# Shaping a minibinder against an ArsR family transcriptional regulator

A tryptophan in an N-terminal helix marks this site on the target, an ArsR family transcriptional regulator. Charged residues lie nearby, along with an aromatic-rich helix from later in the chain. The binder was a helical minibinder of 80 residues. Every structure and binding effect described here was computed, not measured.

Target sequence: MPEDLDRVWKALGDETRRSILDFLRDGPRTTTEIVAQFPQLSRFGVMKHIDVLREASLILTREQGRQRINTLNAVPIQQIYERWVSRYEGFWASTLLRIRDDAEPASAPEDPPRSTDPEDP

Starting binder: SEERRAAALARLRRKAEEEAEELAREVGGNISEEDAREFSDFLFEIGAVVLAANPDEDNEDQALGLLEWLRDIFRDILRQ

A model of the two together, with the target as the first chain:
Amino acid sequence: MPEDLDRVWKALGDETRRSILDFLRDGPRTTTEIVAQFPQLSRFGVMKHIDVLREASLILTREQGRQRINTLNAVPIQQIYERWVSRYEGFWASTLLRIRDDAEPASAPEDPPRSTDPEDP
Amino acid sequence: SEERRAAALARLRRKAEEEAEELAREVGGNISEEDAREFSDFLFEIGAVVLAANPDEDNEDQALGLLEWLRDIFRDILRQ
Repeated sequence: MPEDLDRVWKALGDETRRSILDFLRDGPRTTTEIVAQFPQLSRFGVMKHIDVLREASLILTREQGRQRINTLNAVPIQQIYERWVSRYEGFWASTLLRIRDDAEPASAPEDPPRSTDPEDP
Repeated sequence: SEERRAAALARLRRKAEEEAEELAREVGGNISEEDAREFSDFLFEIGAVVLAANPDEDNEDQALGLLEWLRDIFRDILRQ
């Protein structure tokens, strides 16, 4: 059992972290926007939650100028599900691609490729 | 205590079953009872990891909340 799987579940076991992910379901958010969304918490507390989510690969953070933009990443959830329920494997691959494009789907004509690659480091 | 842990795991099992059945109904009923049971087992194992993470805290509510959250996520995806 890889520690990364336990890290994902432990990251998801906190209500505040789940609420942060819910906020990201509608599209990418800057770290400043996330901090503003949780005024009952200190900035440091929110940033610690973001770090936990990033360490579990549940969000992807990109720097653009002086801003940090955070995006929801459902890949770890899909990968864990596929390990436990093979009958749904193709279903989750399609779902994963839909989550990645969730914010505003462009009129892109490409079909998602099928991938069975090993886990990244 | 062992009795408290066993009771929490039993409640988690029931919650996992309820959430999997609800998801199956919401996506149009194309999922057999066997498929729903397999998904329920998946949810239960996820919740058990959360429940074990901090034994001295009230982790049951966190585990139950996670299962509901996952069902909501998957429902939204599967309905599109």

Each variant was built on, and compared with, the parent sequence, meaning the best design up to that point. Swaps always refer to the binder.

## The binding faces of helices 2 and 3

Glutamate 45 to methionine ranked lower. Glu45, in helix 2, had no steady target contact, yet the variant could not be placed confidently on the target. The contacts did not explain why.

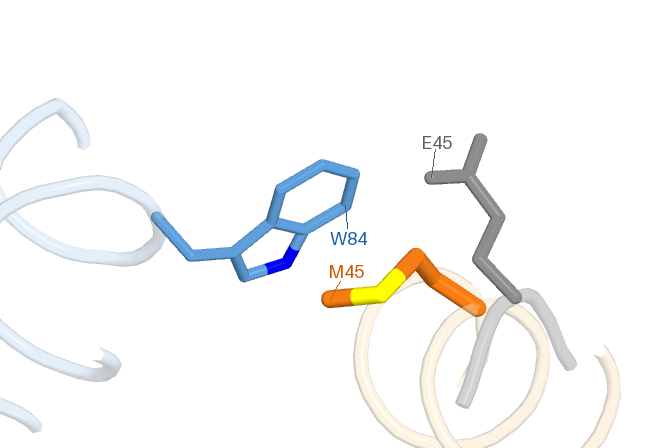
Glutamate 45 to methionine near target Trp84, with the old side chain gray, the new one orange and target residues blue. Each close-up shows one of several predicted models, with close polar atoms joined by dashes; only those that persist from model to model count as bonds in the text.

Glutamine 62 to tyrosine was computed to be unfavorable. Gln62, in helix 3, had rested against target Gly13, while the variant had no reliable binding pose. Glycine leaves the backbone exposed, and a rigid ring may have fitted poorly there.

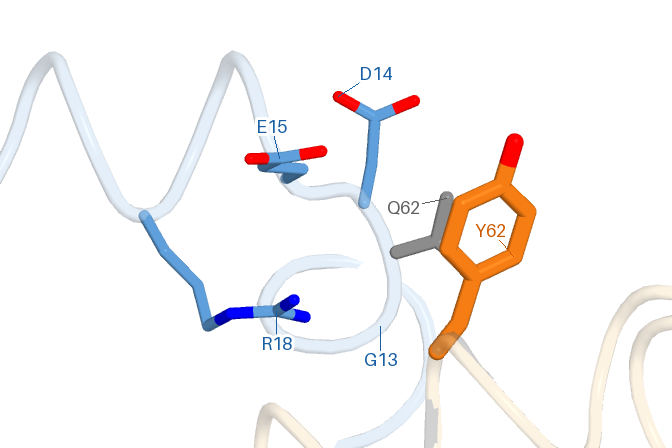
Glutamine 62 to tyrosine, overlaid on the parent pose, with target Gly13, Asp14, Glu15 and Arg18.

Leucine 66 to tyrosine, paired with isoleucine 77 to methionine, ranked lower. These helix 3 residues had made hydrophobic contacts with target Leu12 and Ile99, respectively. With both reshaped, the placement became uncertain, and either swap could have been responsible.

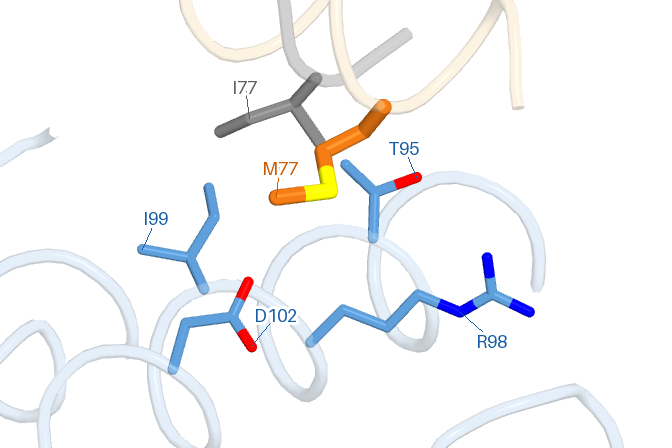
Isoleucine 77 to methionine with target Thr95, Arg98, Ile99 and Asp102.

The variant with glutamine 62 to methionine also ranked lower. No dependable pose replaced the contact with target Gly13. Methionine is flexible and close to glutamine in size, so the missing amide seemed a likelier problem than bulk alone.

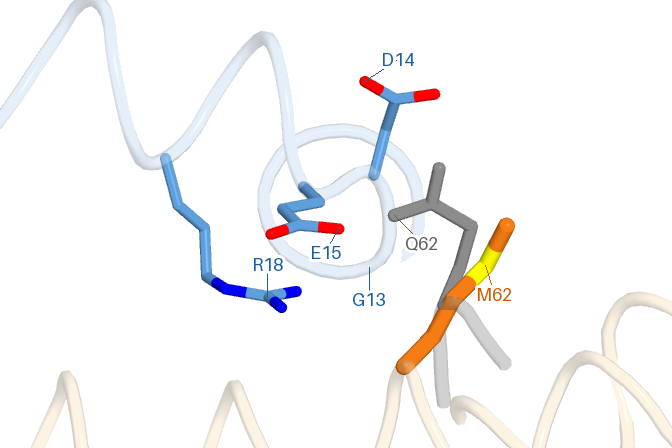
Glutamine 62 to methionine beside target Gly13, Asp14, Glu15 and Arg18.

Combining alanine 53 to glutamine with glutamine 62 to alanine was computed to be unfavorable. Ala53, in helix 2, had touched target Lys10, and Gln62 had touched target Gly13. Enlarging one and trimming the other left the pose in doubt, with their effects inseparable.

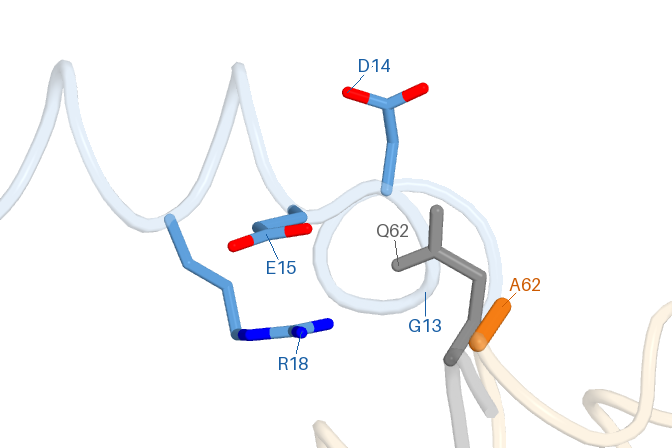
Glutamine 62 to alanine near target Gly13, Asp14, Glu15 and Arg18.

Swapping phenylalanine 74 to glutamate gave a variant that ranked lower. The helix 3 ring had leaned on target Trp92, and no convincing complex emerged without it. A carboxylate is costly to remove from water, which probably made it a poor match for this aromatic surface.

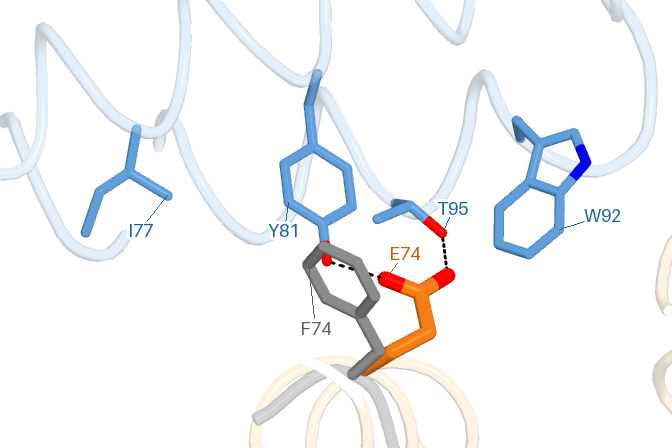
Phenylalanine 74 to glutamate among target Ile77, Tyr81, Trp92 and Thr95.

Valine 49 to tyrosine was computed to be unfavorable. Val49, in helix 2, had sat against target Asp6 and Trp9, whereas the variant's position was unresolved. The much larger ring may have held the helices apart.

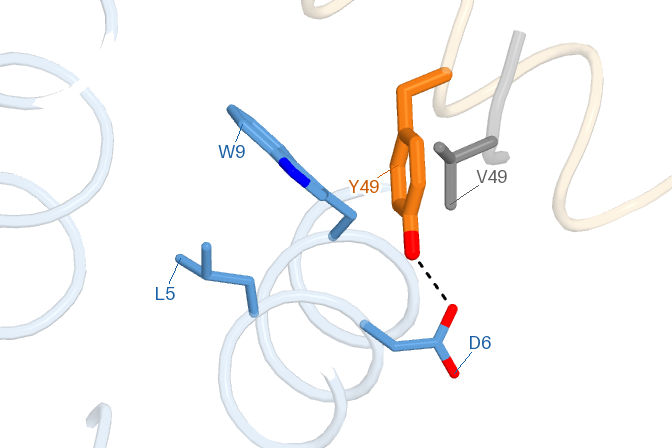
Valine 49 to tyrosine with target Leu5, Asp6 and Trp9.

Together, glutamine 62 to arginine and aspartate 76 to asparagine ranked lower, and the model gave no trustworthy pose. The first altered the contact with target Gly13 and put a positive charge near target Arg18. The second removed the charge behind a helix 3 salt bridge to target Arg25. Either might have hurt.

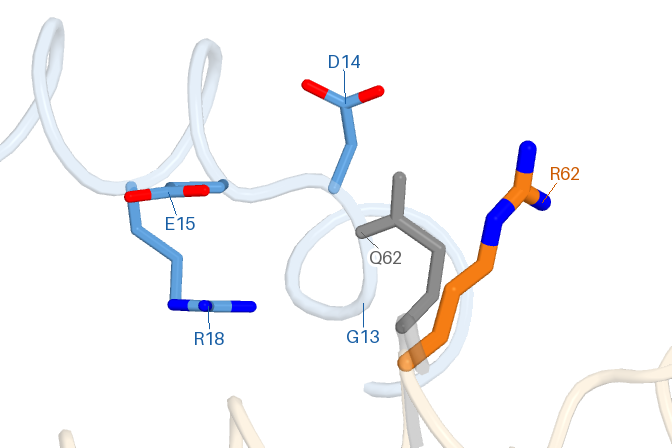
Glutamine 62 to arginine near target Gly13, Asp14, Glu15 and Arg18.

## Target Trp9 and the helix carrying Tyr81

Isoleucine 46 to alanine ranked far higher and became the parent sequence. Both side chains touched target Trp9 from helix 2, but with alanine the binder shifted. Binder Phe74 gained contact with target Ile80, and binder Ile77 with target Tyr81. Binder Phe39 left target Trp92, Val50 left target Trp9, and Trp69 stopped packing against target Asp22. A lone methyl group plausibly made room for the tryptophan, letting the whole binder settle differently.

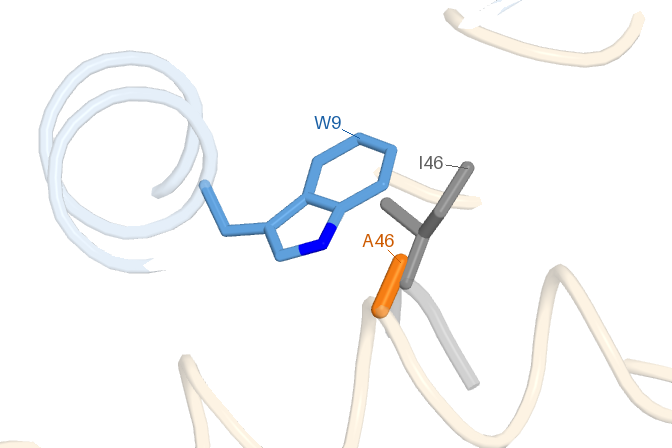
Isoleucine 46 to alanine against target Trp9.

Leucine 66 to alanine plus phenylalanine 74 to tyrosine ranked far lower. Leu66 had packed against target Leu12, but Ala66 only grazed it and Arg18. Phe74 had contacted target Ile80, Tyr81 and Trp84, while Tyr74 kept just Tyr81. The binder moved, picking up contacts with target Phe91 and Trp92 as its Ile77 left target Tyr81. Thinner packing at either swapped position could account for the drop.

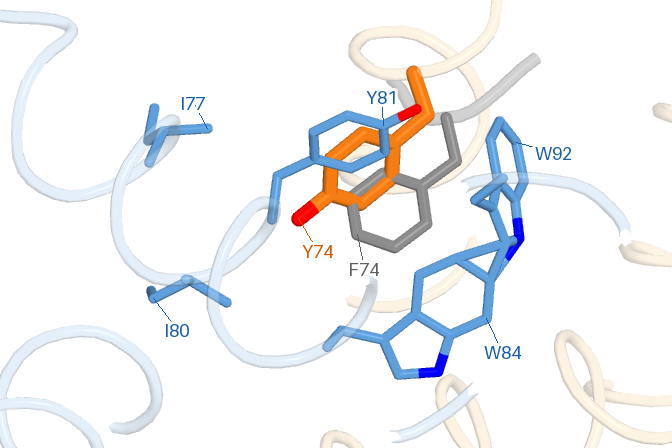
Phenylalanine 74 to tyrosine with target Ile77, Ile80, Tyr81, Trp84 and Trp92.

Alanine 46 to valine, again with phenylalanine 74 to tyrosine, was computed to be strongly unfavorable. Val46 still touched target Trp9, but Tyr74 lost target Ile80 and Trp84, and the binder again slid toward target Phe91 and Trp92. The repeated pattern suggested that the added hydroxyl fitted badly, although the tyrosine was never tested alone and valine also restored bulk beside Trp9.

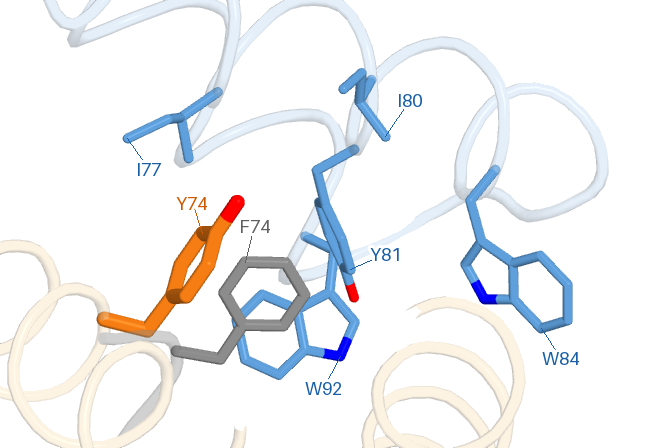
Phenylalanine 74 to tyrosine, in the Val46 variant, with target Ile80, Tyr81, Trp84 and Trp92.

Leucine 78 to phenylalanine ranked about the same and was not kept. This helix 3 position traded target Trp84 for Trp92 and Thr95. In the shifted pose, binder Phe74 lost target Ile80 and Trp84, and binder Ile77 moved from target Tyr81 to Ile99. Gains and losses apparently balanced.

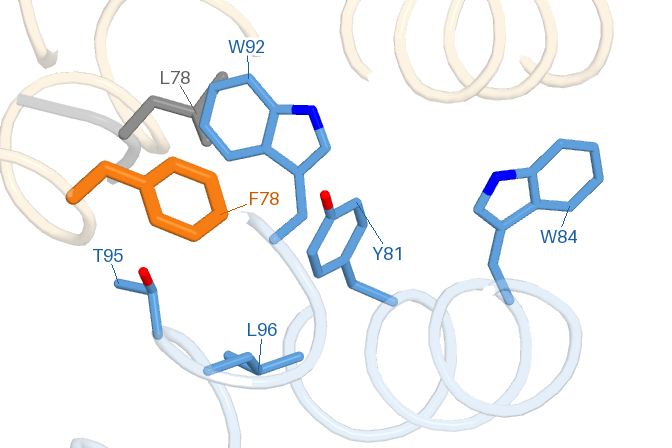
Leucine 78 to phenylalanine with target Tyr81, Trp84, Trp92, Thr95 and Leu96.

Aspartate 35 to glycine with isoleucine 77 to arginine ranked higher, and both entered the parent sequence. Position 35, in helix 2, only brushed target Trp84 and Tyr88 before and after. Arg77 kept the contact with target Tyr81 and added packing and a hydrogen bond with target Gln78, as suits a long chain with a polar tip. Elsewhere, binder Glu38 gained a salt bridge to target Arg87, and binder Phe42 reached target Arg83. Neither swap could be credited alone.

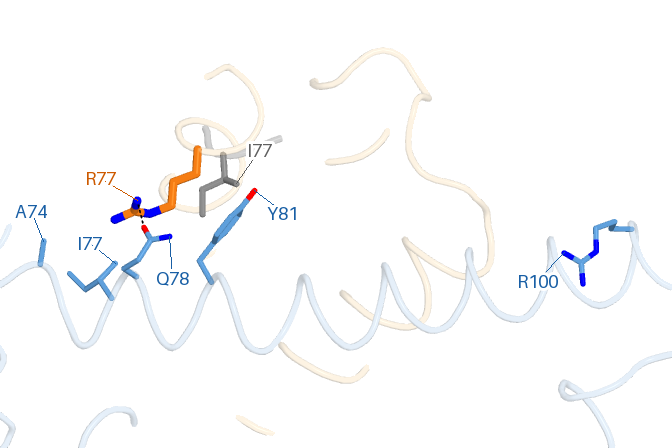
Isoleucine 77 to arginine with target Ala74, Ile77, Gln78, Tyr81 and Arg100.

## Helix 1, helix 2 and the loop between them

Leucine 23 to phenylalanine alongside valine 49 to threonine ranked lower. Leu23, in helix 1, had no steady contact, whereas Phe23 reached target Trp84. Val49 had touched target Asp6, Trp9 and Lys10, but Thr49 retained only Trp9. Binder Leu66 gained target Arg18. New contacts evidently did not guarantee a better design.

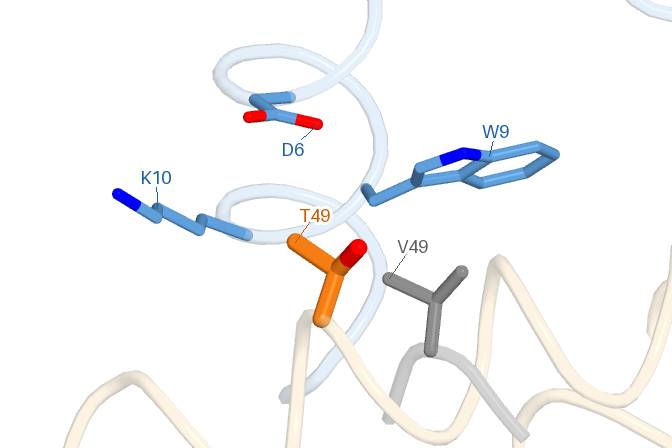
Valine 49 to threonine with target Asp6, Trp9 and Lys10.

Phenylalanine 42 to leucine alongside valine 49 to threonine ranked higher, and this pair was carried forward. In helix 2, Leu42 kept target Trp9 and Ile80 but gave up the ring's contacts with target Arg83 and Trp84. This time Thr49 preserved Asp6, Trp9 and Lys10. As the pose adjusted, binder Leu66 gained target Arg18 and binder Trp69 gained target Ile77, while binder Glu45 lost a salt bridge to target Arg87. Threonine had now appeared in opposite outcomes, so its partner swap seemed to matter, with the smaller leucine perhaps easing the fit beside Trp9.

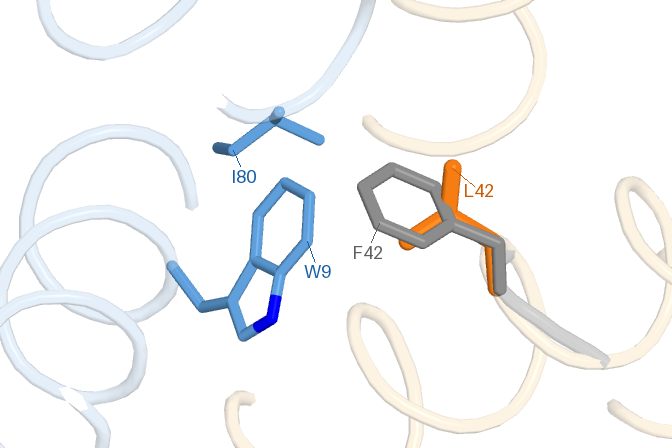
Phenylalanine 42 to leucine with target Trp9 and Ile80, the old binder overlaid on the new pose.

Glycine 28 to serine was computed to be roughly neutral, leaving the parent sequence unchanged. Neither residue at this loop position held a steady target contact.

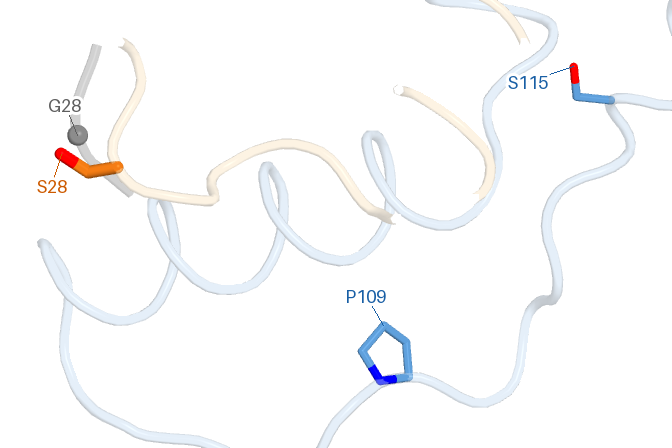
Glycine 28 to serine with target Pro109 and Ser115.

Isoleucine 31 to valine with leucine 66 to glutamate ranked far lower. Ile31, in the loop, had lain against target Trp84 and Tyr88, and Leu66 against target Leu12 and Arg18. The variant could not be positioned with confidence. A charge beside Leu12 was a plausible cause, but the shortened loop side chain may also have contributed.

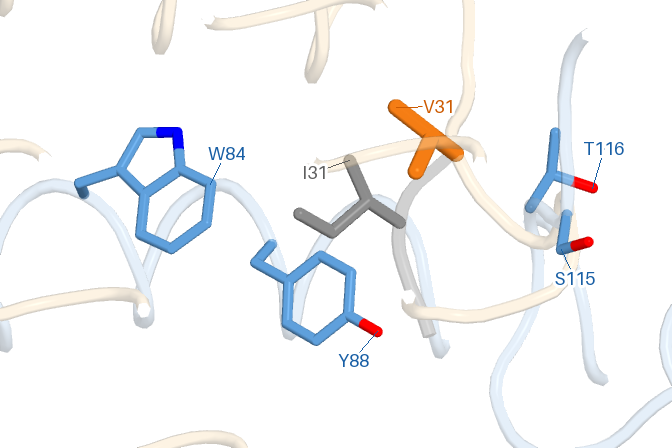
Isoleucine 31 to valine, overlaid on the parent pose, with target Trp84, Tyr88, Ser115 and Thr116.

## The whole interface

The best design carried Gly35, Leu42, Ala46, Thr49 and Arg77. It ranked far higher than the start, with a confidently predicted interface.

Final binder: SEERRAAALARLRRKAEEEAEELAREVGGNISEEGAREFSDLLFEAGATVLAANPDEDNEDQALGLLEWLRDIFRDRLRQ

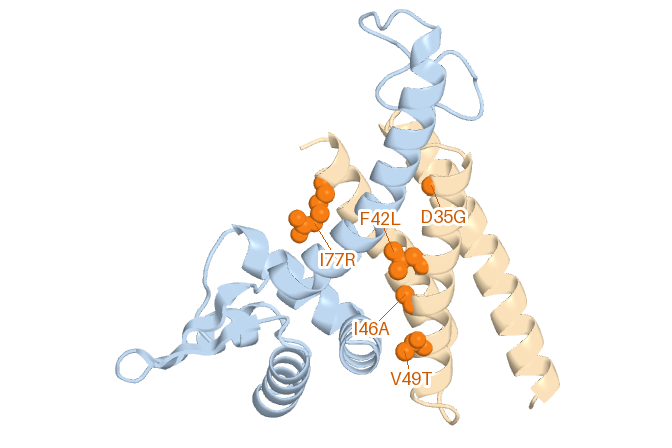
The final complex, with the target pale blue, the binder pale orange and side chains that differ from the start as orange spheres.

The predictions favored compact side chains around target Trp9. Alanine at binder position 46 was the clearest lesson, since that swap alone gave a large gain. Leu42 and Thr49, adopted together, joined Leu70 around the same ring.

On the target's aromatic helix, the models favored hydrophobic packing. Binder Phe74 contacted target Ile80, Tyr81 and Trp84, supported by Leu78, while binder Leu23, Ile31 and Phe39 also met Trp84. Binder Leu66 and Trp69 covered target Leu12 and Arg18.

Polar groups completed the predicted interface. Binder Gln62 hydrogen-bonded to target Arg18 and the Glu15 backbone, Trp69 to target Asp22, Arg77 to target Gln78, and the Gly35 backbone to target Trp84. Binder Glu38 paired with target Arg87.

The predictions argued against bulk at binder positions 46 and 49, a negative charge at 74, methionine at 45, and replacing Gln62. Variants with Tyr74 or without Leu66 also ranked lower, though each carried a second swap, so those warnings are less certain.